The target is tRNA (guanine-N(7)-)-methyltransferase from Mesomycoplasma hyopneumoniae.

Target sequence: MRLRNIPDALERIQNQNLLVKTPWNIDDSWIIEIGMGKGKMISQLAFDNPNKNFLGVEKYPSAAVKSIKYVKKYNLSNFFILISDAKDLLDQIKGKANTIWLTFPDPWPKNRHYKRRLTYKDFLKIYANLLVKDGILKLKTDNLKFFEFSIESLKENGWKITYQTNDLHNSLVNSSNIKTTYEEKWVNLNYKIHYLEAIFI

Starting antibody Fv, numbered sequentially along each chain: VH: QVQLVQSGAEVKKPGSSVKVSCKASGGDDDNSYIIWVRQAPGQGLEWMGRINTFNGITNYAQKFQGRVTITADKSTTTAYMELSSLRSEDTAVYYCARQDIQKPPTGPDDWGQGTLVTVSS VL: DIQMTQSPSTLSASVGDRVTITCRASQSISSYLAWYQQKPGKAPKLLIYKASKLQSGVPSRFSGSGSGTEFTLTISSLQPDDFATYYCQQLYALPFTFGQGTKLEIK

Structure prediction before any mutation:
């Protein structure tokens, strides 16, 4: 749905001391969500995993500012926000994370836009440089064509897919799945959510 | 490399409060967890709570919820632990410890020298 | 809360001995376990993190192993400086609880 503009969103995030100073140093205790949106999933992950640190990457402050309510609700000492485009992450983050989540990225369905997809090879190189050895890239999407593109792109660019399903909510791994606000809408409309895990070899 | 220096020993009466300080020096304190752990005489270590010095958010062990308040002052690089409604069972050495948020997750590896708090009538 | 149980509570050994201390978690903690050494009147000192990784500056005679619910700290050749109490701590779920300790006495 349309993101409502919140003109002071960036200032509100900064005033809560959630906005990281770049370059931000990370290690294998860190989990990154690219396109965190309103922060429902990453906030629940941070609550359930207090021994790890969570970095939500979001291009739009008006989306990311919505996560402040979860920080307060859960007393999330281990959650941080980076306002950035995914293309710039190697300049903004130093070190290597345990896991990168891509949650409902824009599919860019027109073929001429394929380089904008977050699983295009240029982004996959960024993710490979941000993950520890055996670190996991995880993808959730409702778009089948984008999912198929992502599988091919991963395979062509040195990634091994270690798990995939076209129907996450009827899979064995669903018991550990935490739904985004967006995902809840689609599940309520009986749409299938596609999921994969991959490592760089 | 980070040194943690705690405030001195205190003798308190039951029902009062104590506030122990933990000053960090020799490093950047903005990006750490400061953890409070206590040890009653002849007993083991007991985790009390932590504060993220970057965002000021605390997590407390349920046993201390409602009696403990952990704070941090970025301008002085000092964290504080206040324990209220003291009882004789609160007699212990209180330690602060530091874990860097941006470095490998080693657990707390920088420790203060400890502060003896004695609660006696 | 996750309970951490160490054994033995007290251990007597001689210089040069191989010593093993165990720590059991009440539920799986994966590999999120640390070992500490504490000498009388001193703060704990981190020895091992993430079950098996040696902290910088710690002698190589110390080693750790295990995952899930069972963990061990091993000292391959006991030295006089190793007389201390040893603690494990789980770093999986809040509160990050400690074991009750193992006192190592050198004969």
């Amino acid at each position: 749905m349309r993101l409502r503009n919140i003109p002071d969103a960036l200032e509100r995030i900064q005033n809560q001391n959630l906005l990281v100073k770049t370059p931000w140093n990370i290690d294998d205790s860190w989990i990154i969500e690219i396109g965190m949106g309103k922060g429902k999933m990453i906030s629940q992950l941070a609550f359930d995993n207090p021994n790890k640190n969570f970095l939500g990457v979001e291009k739009y402050p008006s989306a990311a500012v919505k996560s402040i309510k979860y920080v307060k609700k859960y007393n999330l000492s281990n959650f941080f926000i980076l306002i950035s485009d995914a293309k710039d992450l190697l300049d903004q983050i130093k070190g290597k994370a345990n896991t990168i989540w891509l949650t409902f990225p824009d599919p860019w369905p027109k073929n001429r836009h394929y380089k904008r997809r977050l699983t295009y090879k240029d982004f996959l190189k960024i993710y490979a440089n941000l993950l520890v050895k055996d670190g996991i890239l995880k993808l959730k999407t409702d778009n089948l064509k984008f999912f198929e593109f992502s599988i091919e792109s991963l395979k062509e660019n040195g990634w091994k897919i270690t798990y995939q399903t076209n129907d996450l909510h009827n899979s064995l791994v669903n018991s550990s799945n935490i739904k985004t606000t967006y995902e809840e809408k689609w599940v309520n409309l009986n749409y299938k959510i596609h999921y994969l895990e991959a490592i760089f070899i | 490399q980070v040194q943690l220096v705690q405030s001195g020993a205190e003798v308190k009466k039951p029902g009062s409060s104590v506030k122990v300080s933990c000053k960090a020096s020799g490093g950047d304190d903005d990006n750490s967890y400061i953890i409070w752990v206590r040890q009653a005489p002849g007993q083991g270590l007991e985790w009390m709570g932590r504060i993220n010095t970057f965002n000021g958010i605390t997590n407390y062990a349920q046993k201390f919820q409602g009696r403990v308040t952990i704070t941090a002052d970025k301008s002085t690089t000092t964290a504080y632990m206040e324990l209220s409604s003291l009882r004789s069972e609160d007699t212990a050495v209180y330690y602060c410890a530091r874990q860097d948020i941006q470095k490998p997750p080693t657990g707390p590896d920088d420790w203060g020298q400890g502060t003896l708090v004695t609660v006696s009538s | 809360d996750i309970q951490m149980t160490q054994s033995p509570s007290t251990l007597s050994a001689s210089v040069g001995d191989r010593v093993t201390i165990t720590c059991r978690a009440s539920q799986s903690i994966s590999s999120y376990l640390a070992w500490y050494q504490q000498k009388p009147g001193k703060a704990p000192k981190l020895l091992i993190y993430k079950a098996s990784k040696l902290q910088s500056g710690v002698p190589s005679r110390f080693s750790g192993s295990g995952s899930g619910t069972e963990f061990t700290l091993t000292i391959s050749s006991l030295q006089p400086d190793d007389f201390a109490t040893y603690y494990c701590q789980q770093l999986y779920a809040l509160p990050f609880t400690f074991g009750q300790g193992t006192k190592l006495e050198i004969k």

All structures and binding effects here are computed estimates that only experiments could confirm.

## Variant 1: heavy-chain P105N and light-chain L91N

In the starting design, the first reference, heavy-chain P105 rests against target S29, and the backbone of light-chain L91 hydrogen-bonds to target N51. With both swapped for asparagine, the score is essentially unchanged, and the reference stays.

N105 only grazes the target, but heavy-chain P104 takes over the S29 contact. N91 keeps the bond to N51, plausibly because a backbone bond needs no particular side chain.

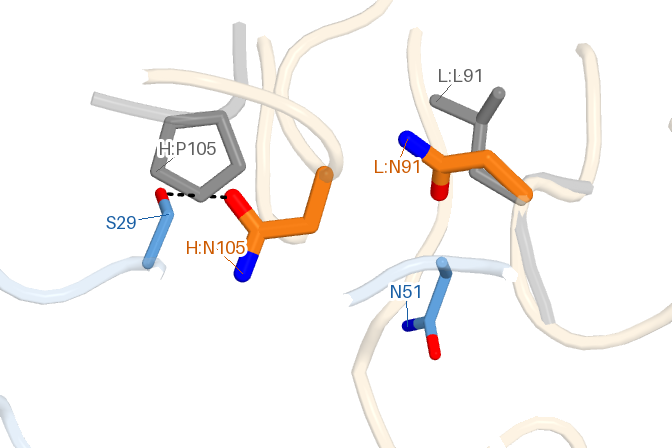
Heavy-chain P105N and light-chain L91N near target S29 and N51, with old side chains gray, new ones orange and target residues blue. Throughout, dashed lines are the polar contacts of just the one model drawn; a bond that most other predictions lack is treated as absent in the text.

## Variant 2: heavy-chain N55Y

Heavy-chain N55, in CDR-H2, lies against target N17 and hydrogen-bonds to the backbone of target S77. Swapped for tyrosine, it underperforms badly in silico.

No reliable binding arrangement emerges. The ring is probably too large for a place where a short amide reaches the target's backbone.

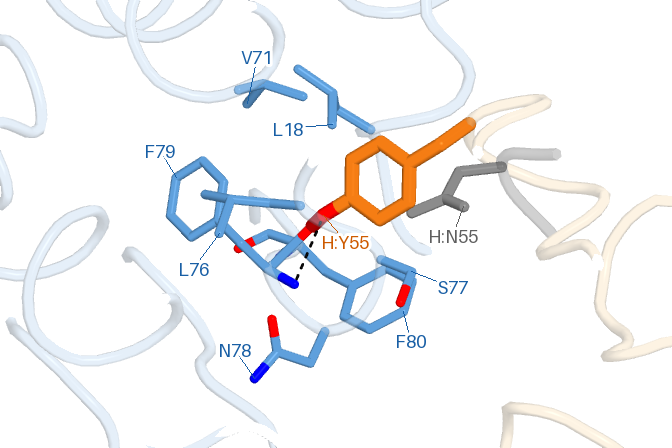
Heavy-chain N55Y with target residues including L18, L76, S77 and F80.

## Variant 3: heavy-chain N55R

The same asparagine, with its contacts to target N17 and S77, becomes arginine. The result is a large predicted loss.

The complex again cannot be modelled with confidence. Arginine is flexible and a good hydrogen-bond donor, so the trouble it shares with tyrosine is likely size.

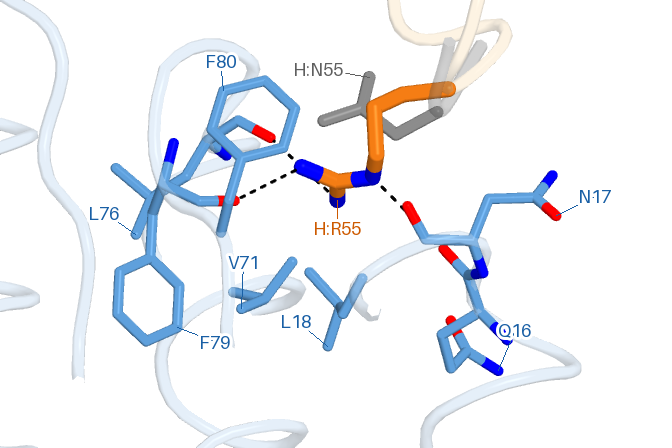
Heavy-chain N55R with target residues including Q16, N17, L18 and L76.

## Variant 4: heavy-chain Q102P

In CDR-H3, heavy-chain Q102 contacts target W24 and N25 and hydrogen-bonds to the N25 backbone. Proline here is inferior by the score.

P102 touches N25 but loses W24 and the hydrogen bond, which it cannot donate. A new bond from the heavy-chain K103 backbone to target S29 apparently falls short of compensating in this version of the loop.

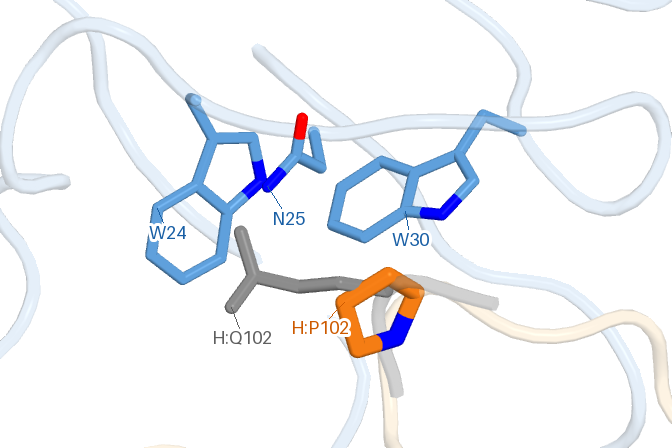
Heavy-chain Q102P beside target W24, N25 and W30.

## Variant 5: heavy-chain F54T and Q102M

Heavy-chain F54 nestles among target N17, L18, L19, W24 and F80, while heavy-chain Q102 engages W24 and N25. With threonine and methionine in their places, the modelled interface deteriorates sharply.

No dependable pose remains. Threonine probably covers too little of this largely hydrophobic patch, and methionine lacks glutamine's amide, but the two effects cannot be separated.

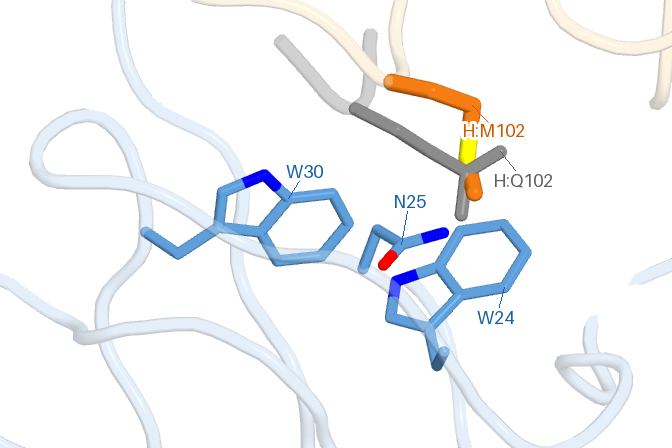
Heavy-chain Q102M beside target W24, N25 and W30.

## Variant 6: heavy-chain F54R

Here F54 alone changes, placing arginine at the patch around target L19, W24 and F80. This swap is expected to hurt greatly.

R54 still meets W24 and F80 and hydrogen-bonds to the L19 backbone. However, packing against target N17, L18 and L19 disappears, and heavy-chain N31 leaves W24. A charged group with a hydrogen bond seems a poor substitute for a nonpolar ring here.

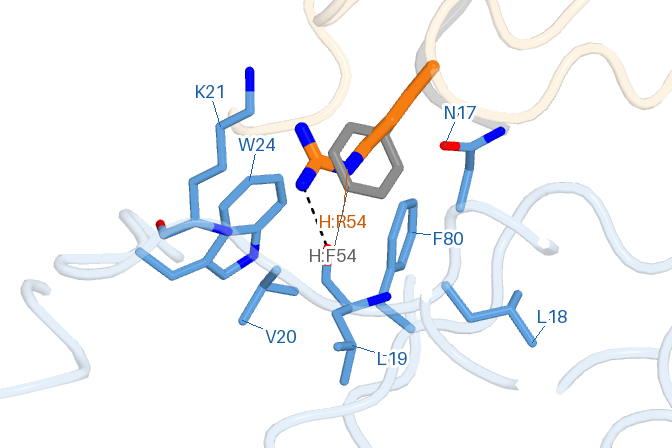
Heavy-chain F54R with target residues including L18, L19, W24 and F80.

## Variant 7: heavy-chain I57K and Q102W

Heavy-chain I57 lies along target N75, L76 and S77, and heavy-chain Q102 bonds to the N25 backbone. The variant carrying lysine and tryptophan is far inferior by the score.

K57 loses N75, while heavy-chain N59 loses its bond to that residue and heavy-chain Y33 its packing on S77. W102 spreads over target N25, I26 and D27, giving up W24 and the hydrogen bond. Either disturbance could be responsible.

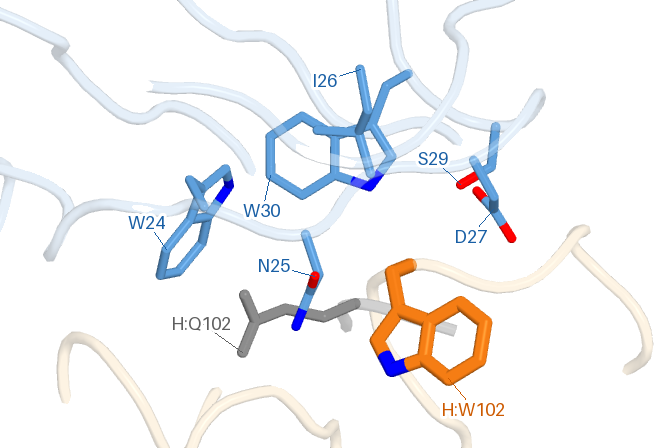
Heavy-chain Q102W with target residues including W24, N25, I26 and D27.

## Variant 8: heavy-chain N59F

Heavy-chain N59 hydrogen-bonds to target S77 and to the backbone of target N75. Swapping it for phenylalanine brings a steep predicted loss.

The binder's placement becomes uncertain. A phenyl ring cannot replace those bonds and may crowd the target loop as well.

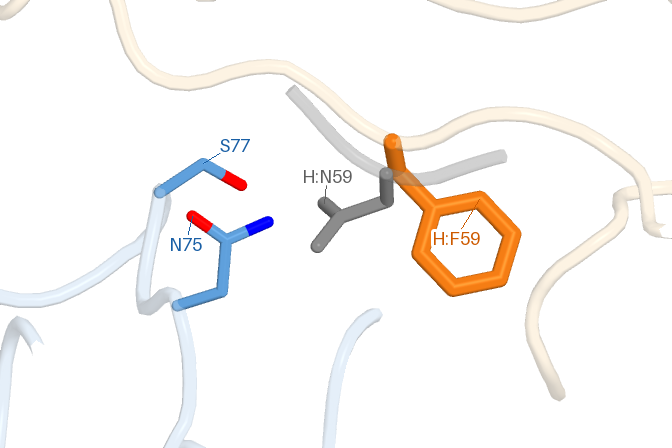
Heavy-chain N59F beside target N75 and S77.

## Variant 9: heavy-chain T58A

Heavy-chain T58 makes only glancing contact with target N75. The alanine variant outperforms the reference in silico and replaces it.

The A58 backbone now hydrogen-bonds to N75, and heavy-chain N55 gains a bond to the target L76 backbone. The effect looks indirect: a smaller side chain may let CDR-H2 settle against the target.

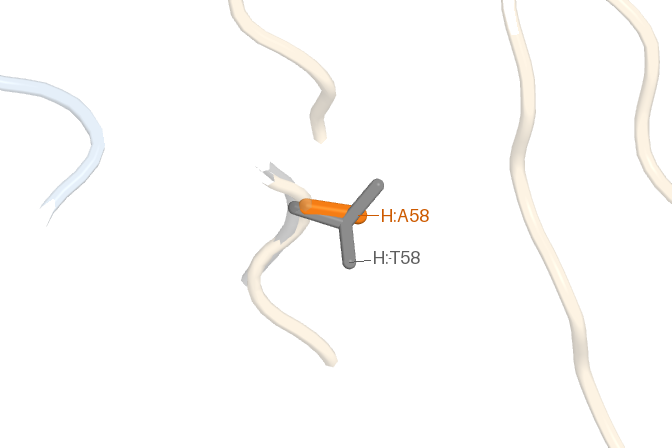
Heavy-chain T58A, with no target residue close enough to draw.

## Variant 10: heavy-chain A58L

The new alanine, bonded through its backbone to target N75, is swapped for leucine. The variant underperforms by a wide margin in silico, so alanine stays.

No trustworthy pose is found. Together with the threonine result, this suggests that bulk here hinders the positioning of CDR-H2.

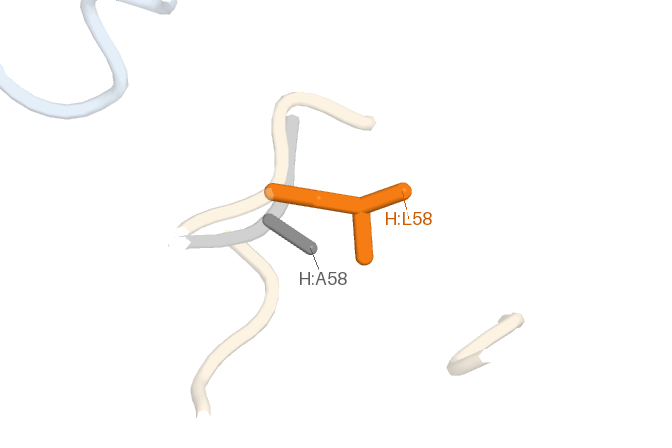
Heavy-chain A58L, with no target residue near enough to show.

## Variant 11: heavy-chain I101L and light-chain Y92K

Heavy-chain I101 sits against target W30 and F80, while light-chain Y92 merely brushes target P50 and N51. With leucine and lysine, the modelled interface improves, and this becomes the reference.

L101 contacts target W24 and F80, and its backbone hydrogen-bonds to W30 and N53. K92 remains peripheral. Heavy-chain F54 gives up target N17 and L18, and heavy-chain N55 its L76 bond. Leucine's different branching may seat the loop better, though neither swap is tested alone.

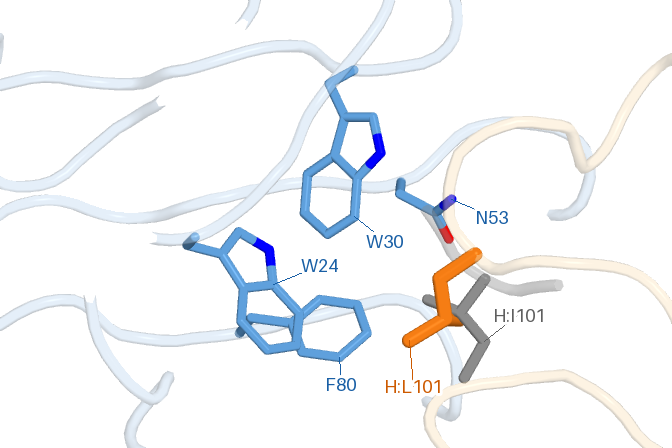
Heavy-chain I101L among target W24, W30, N53 and F80.

## Variant 12: light-chain L94Y

Light-chain L94, in CDR-L3, rests on target P50. Tyrosine gives a predicted gain and is carried into the reference.

Y94 keeps P50 and adds a hydrogen bond to target S77, while heavy-chain R50 loses its own bond to that serine. Light-chain Y32 gains contact with target K52, and light-chain F96 leaves N51. Aromatic rings often pack well against proline, which may contribute alongside the hydroxyl.

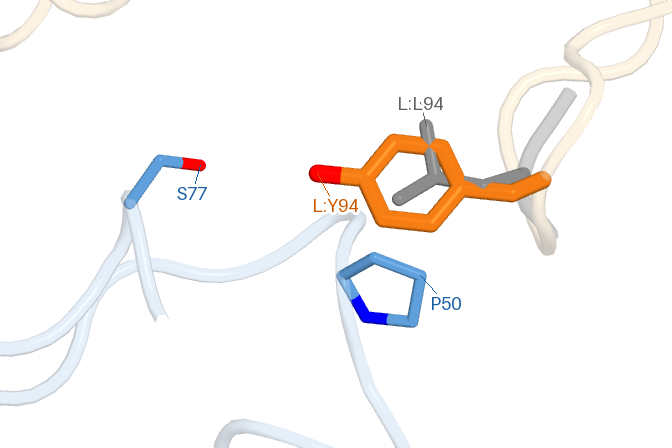
Light-chain L94Y beside target P50 and S77.

## Variant 13: light-chain Y94H

The tyrosine bridging target P50 and S77 is swapped for histidine. The score is about level, and the reference keeps tyrosine.

H94 contacts P50 without bonding to S77, but heavy-chain R50 regains that bond and light-chain F96 returns to target N51. A ring against P50 may therefore matter more than which residue partners the serine.

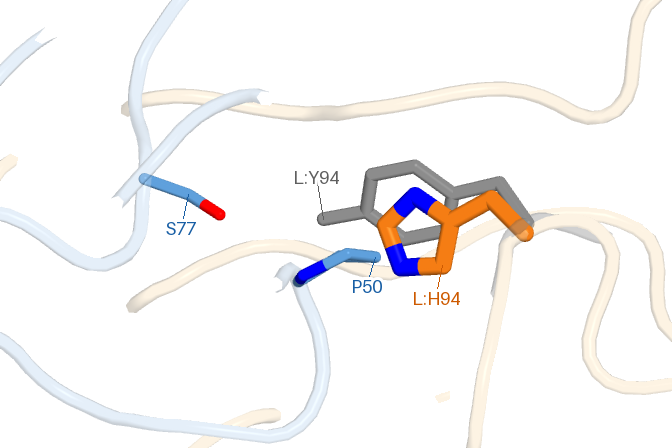
Light-chain Y94H beside target P50 and S77.

## Variant 14: heavy-chain L101H and Q102P

In the reference, heavy-chain L101 touches target F80 and bonds through its backbone to W30, while heavy-chain Q102 engages W24 and N25. Histidine and proline together bring no clear predicted change, and neither is kept.

H101 lies against W30, and P102 only skims target N25 and D27. Heavy-chain F54 gains target V20 and K21, and the heavy-chain K103 backbone bonds to D27. These contacts may offset the losses, although they do not fully explain why proline is tolerated here and costly earlier.

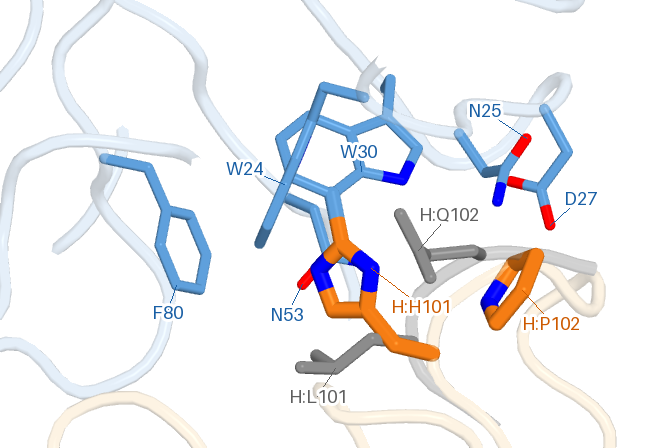
Heavy-chain L101H and Q102P with target residues including N25, D27, W30 and F80.

## What the target wants

The best design is variant 12, carrying heavy-chain T58A and I101L with light-chain Y92K and L94Y. It far outperforms the start in silico, and its interface is modelled with confidence.

Final sequence: VH: QVQLVQSGAEVKKPGSSVKVSCKASGGDDDNSYIIWVRQAPGQGLEWMGRINTFNGIANYAQKFQGRVTITADKSTTTAYMELSSLRSEDTAVYYCARQDLQKPPTGPDDWGQGTLVTVSS VL: DIQMTQSPSTLSASVGDRVTITCRASQSISSYLAWYQQKPGKAPKLLIYKASKLQSGVPSRFSGSGSGTEFTLTISSLQPDDFATYYCQQLKAYPFTFGQGTKLEIK

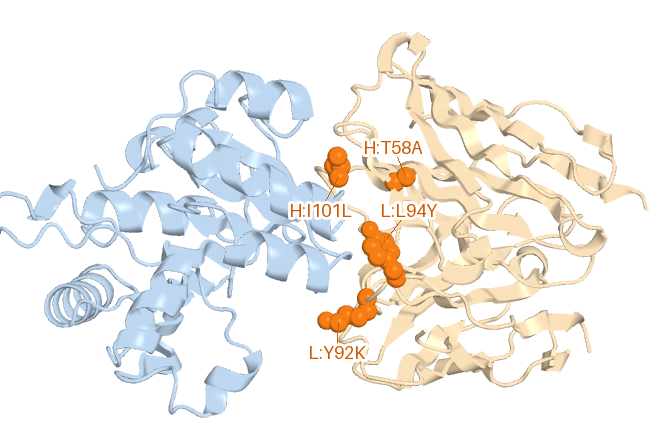
The final complex, with the target pale blue, the binder pale orange and the changed side chains as orange spheres.

The predictions favor a closely fitted heavy-chain CDR-H2: a nonpolar ring at 54 against target L19, W24 and F80, and short amides at 55 and 59 bonding to the target's N75–S77 loop. Between those amides, they favor a small residue at 58 and, less certainly, isoleucine at 57.

In heavy-chain CDR-H3, leucine at 101 suits target F80, and glutamine at 102 is the safest partner for W24 and N25, although histidine with proline scores similarly. On the light chain, tyrosine or histidine at 94 suits target P50. Light-chain K50 forms a modelled salt bridge to target D28, but its importance is untested.

The predictions argue against arginine at heavy-chain 54, bulky side chains at heavy-chain 55, 58 and 59, and proline introduced alone at heavy-chain 102.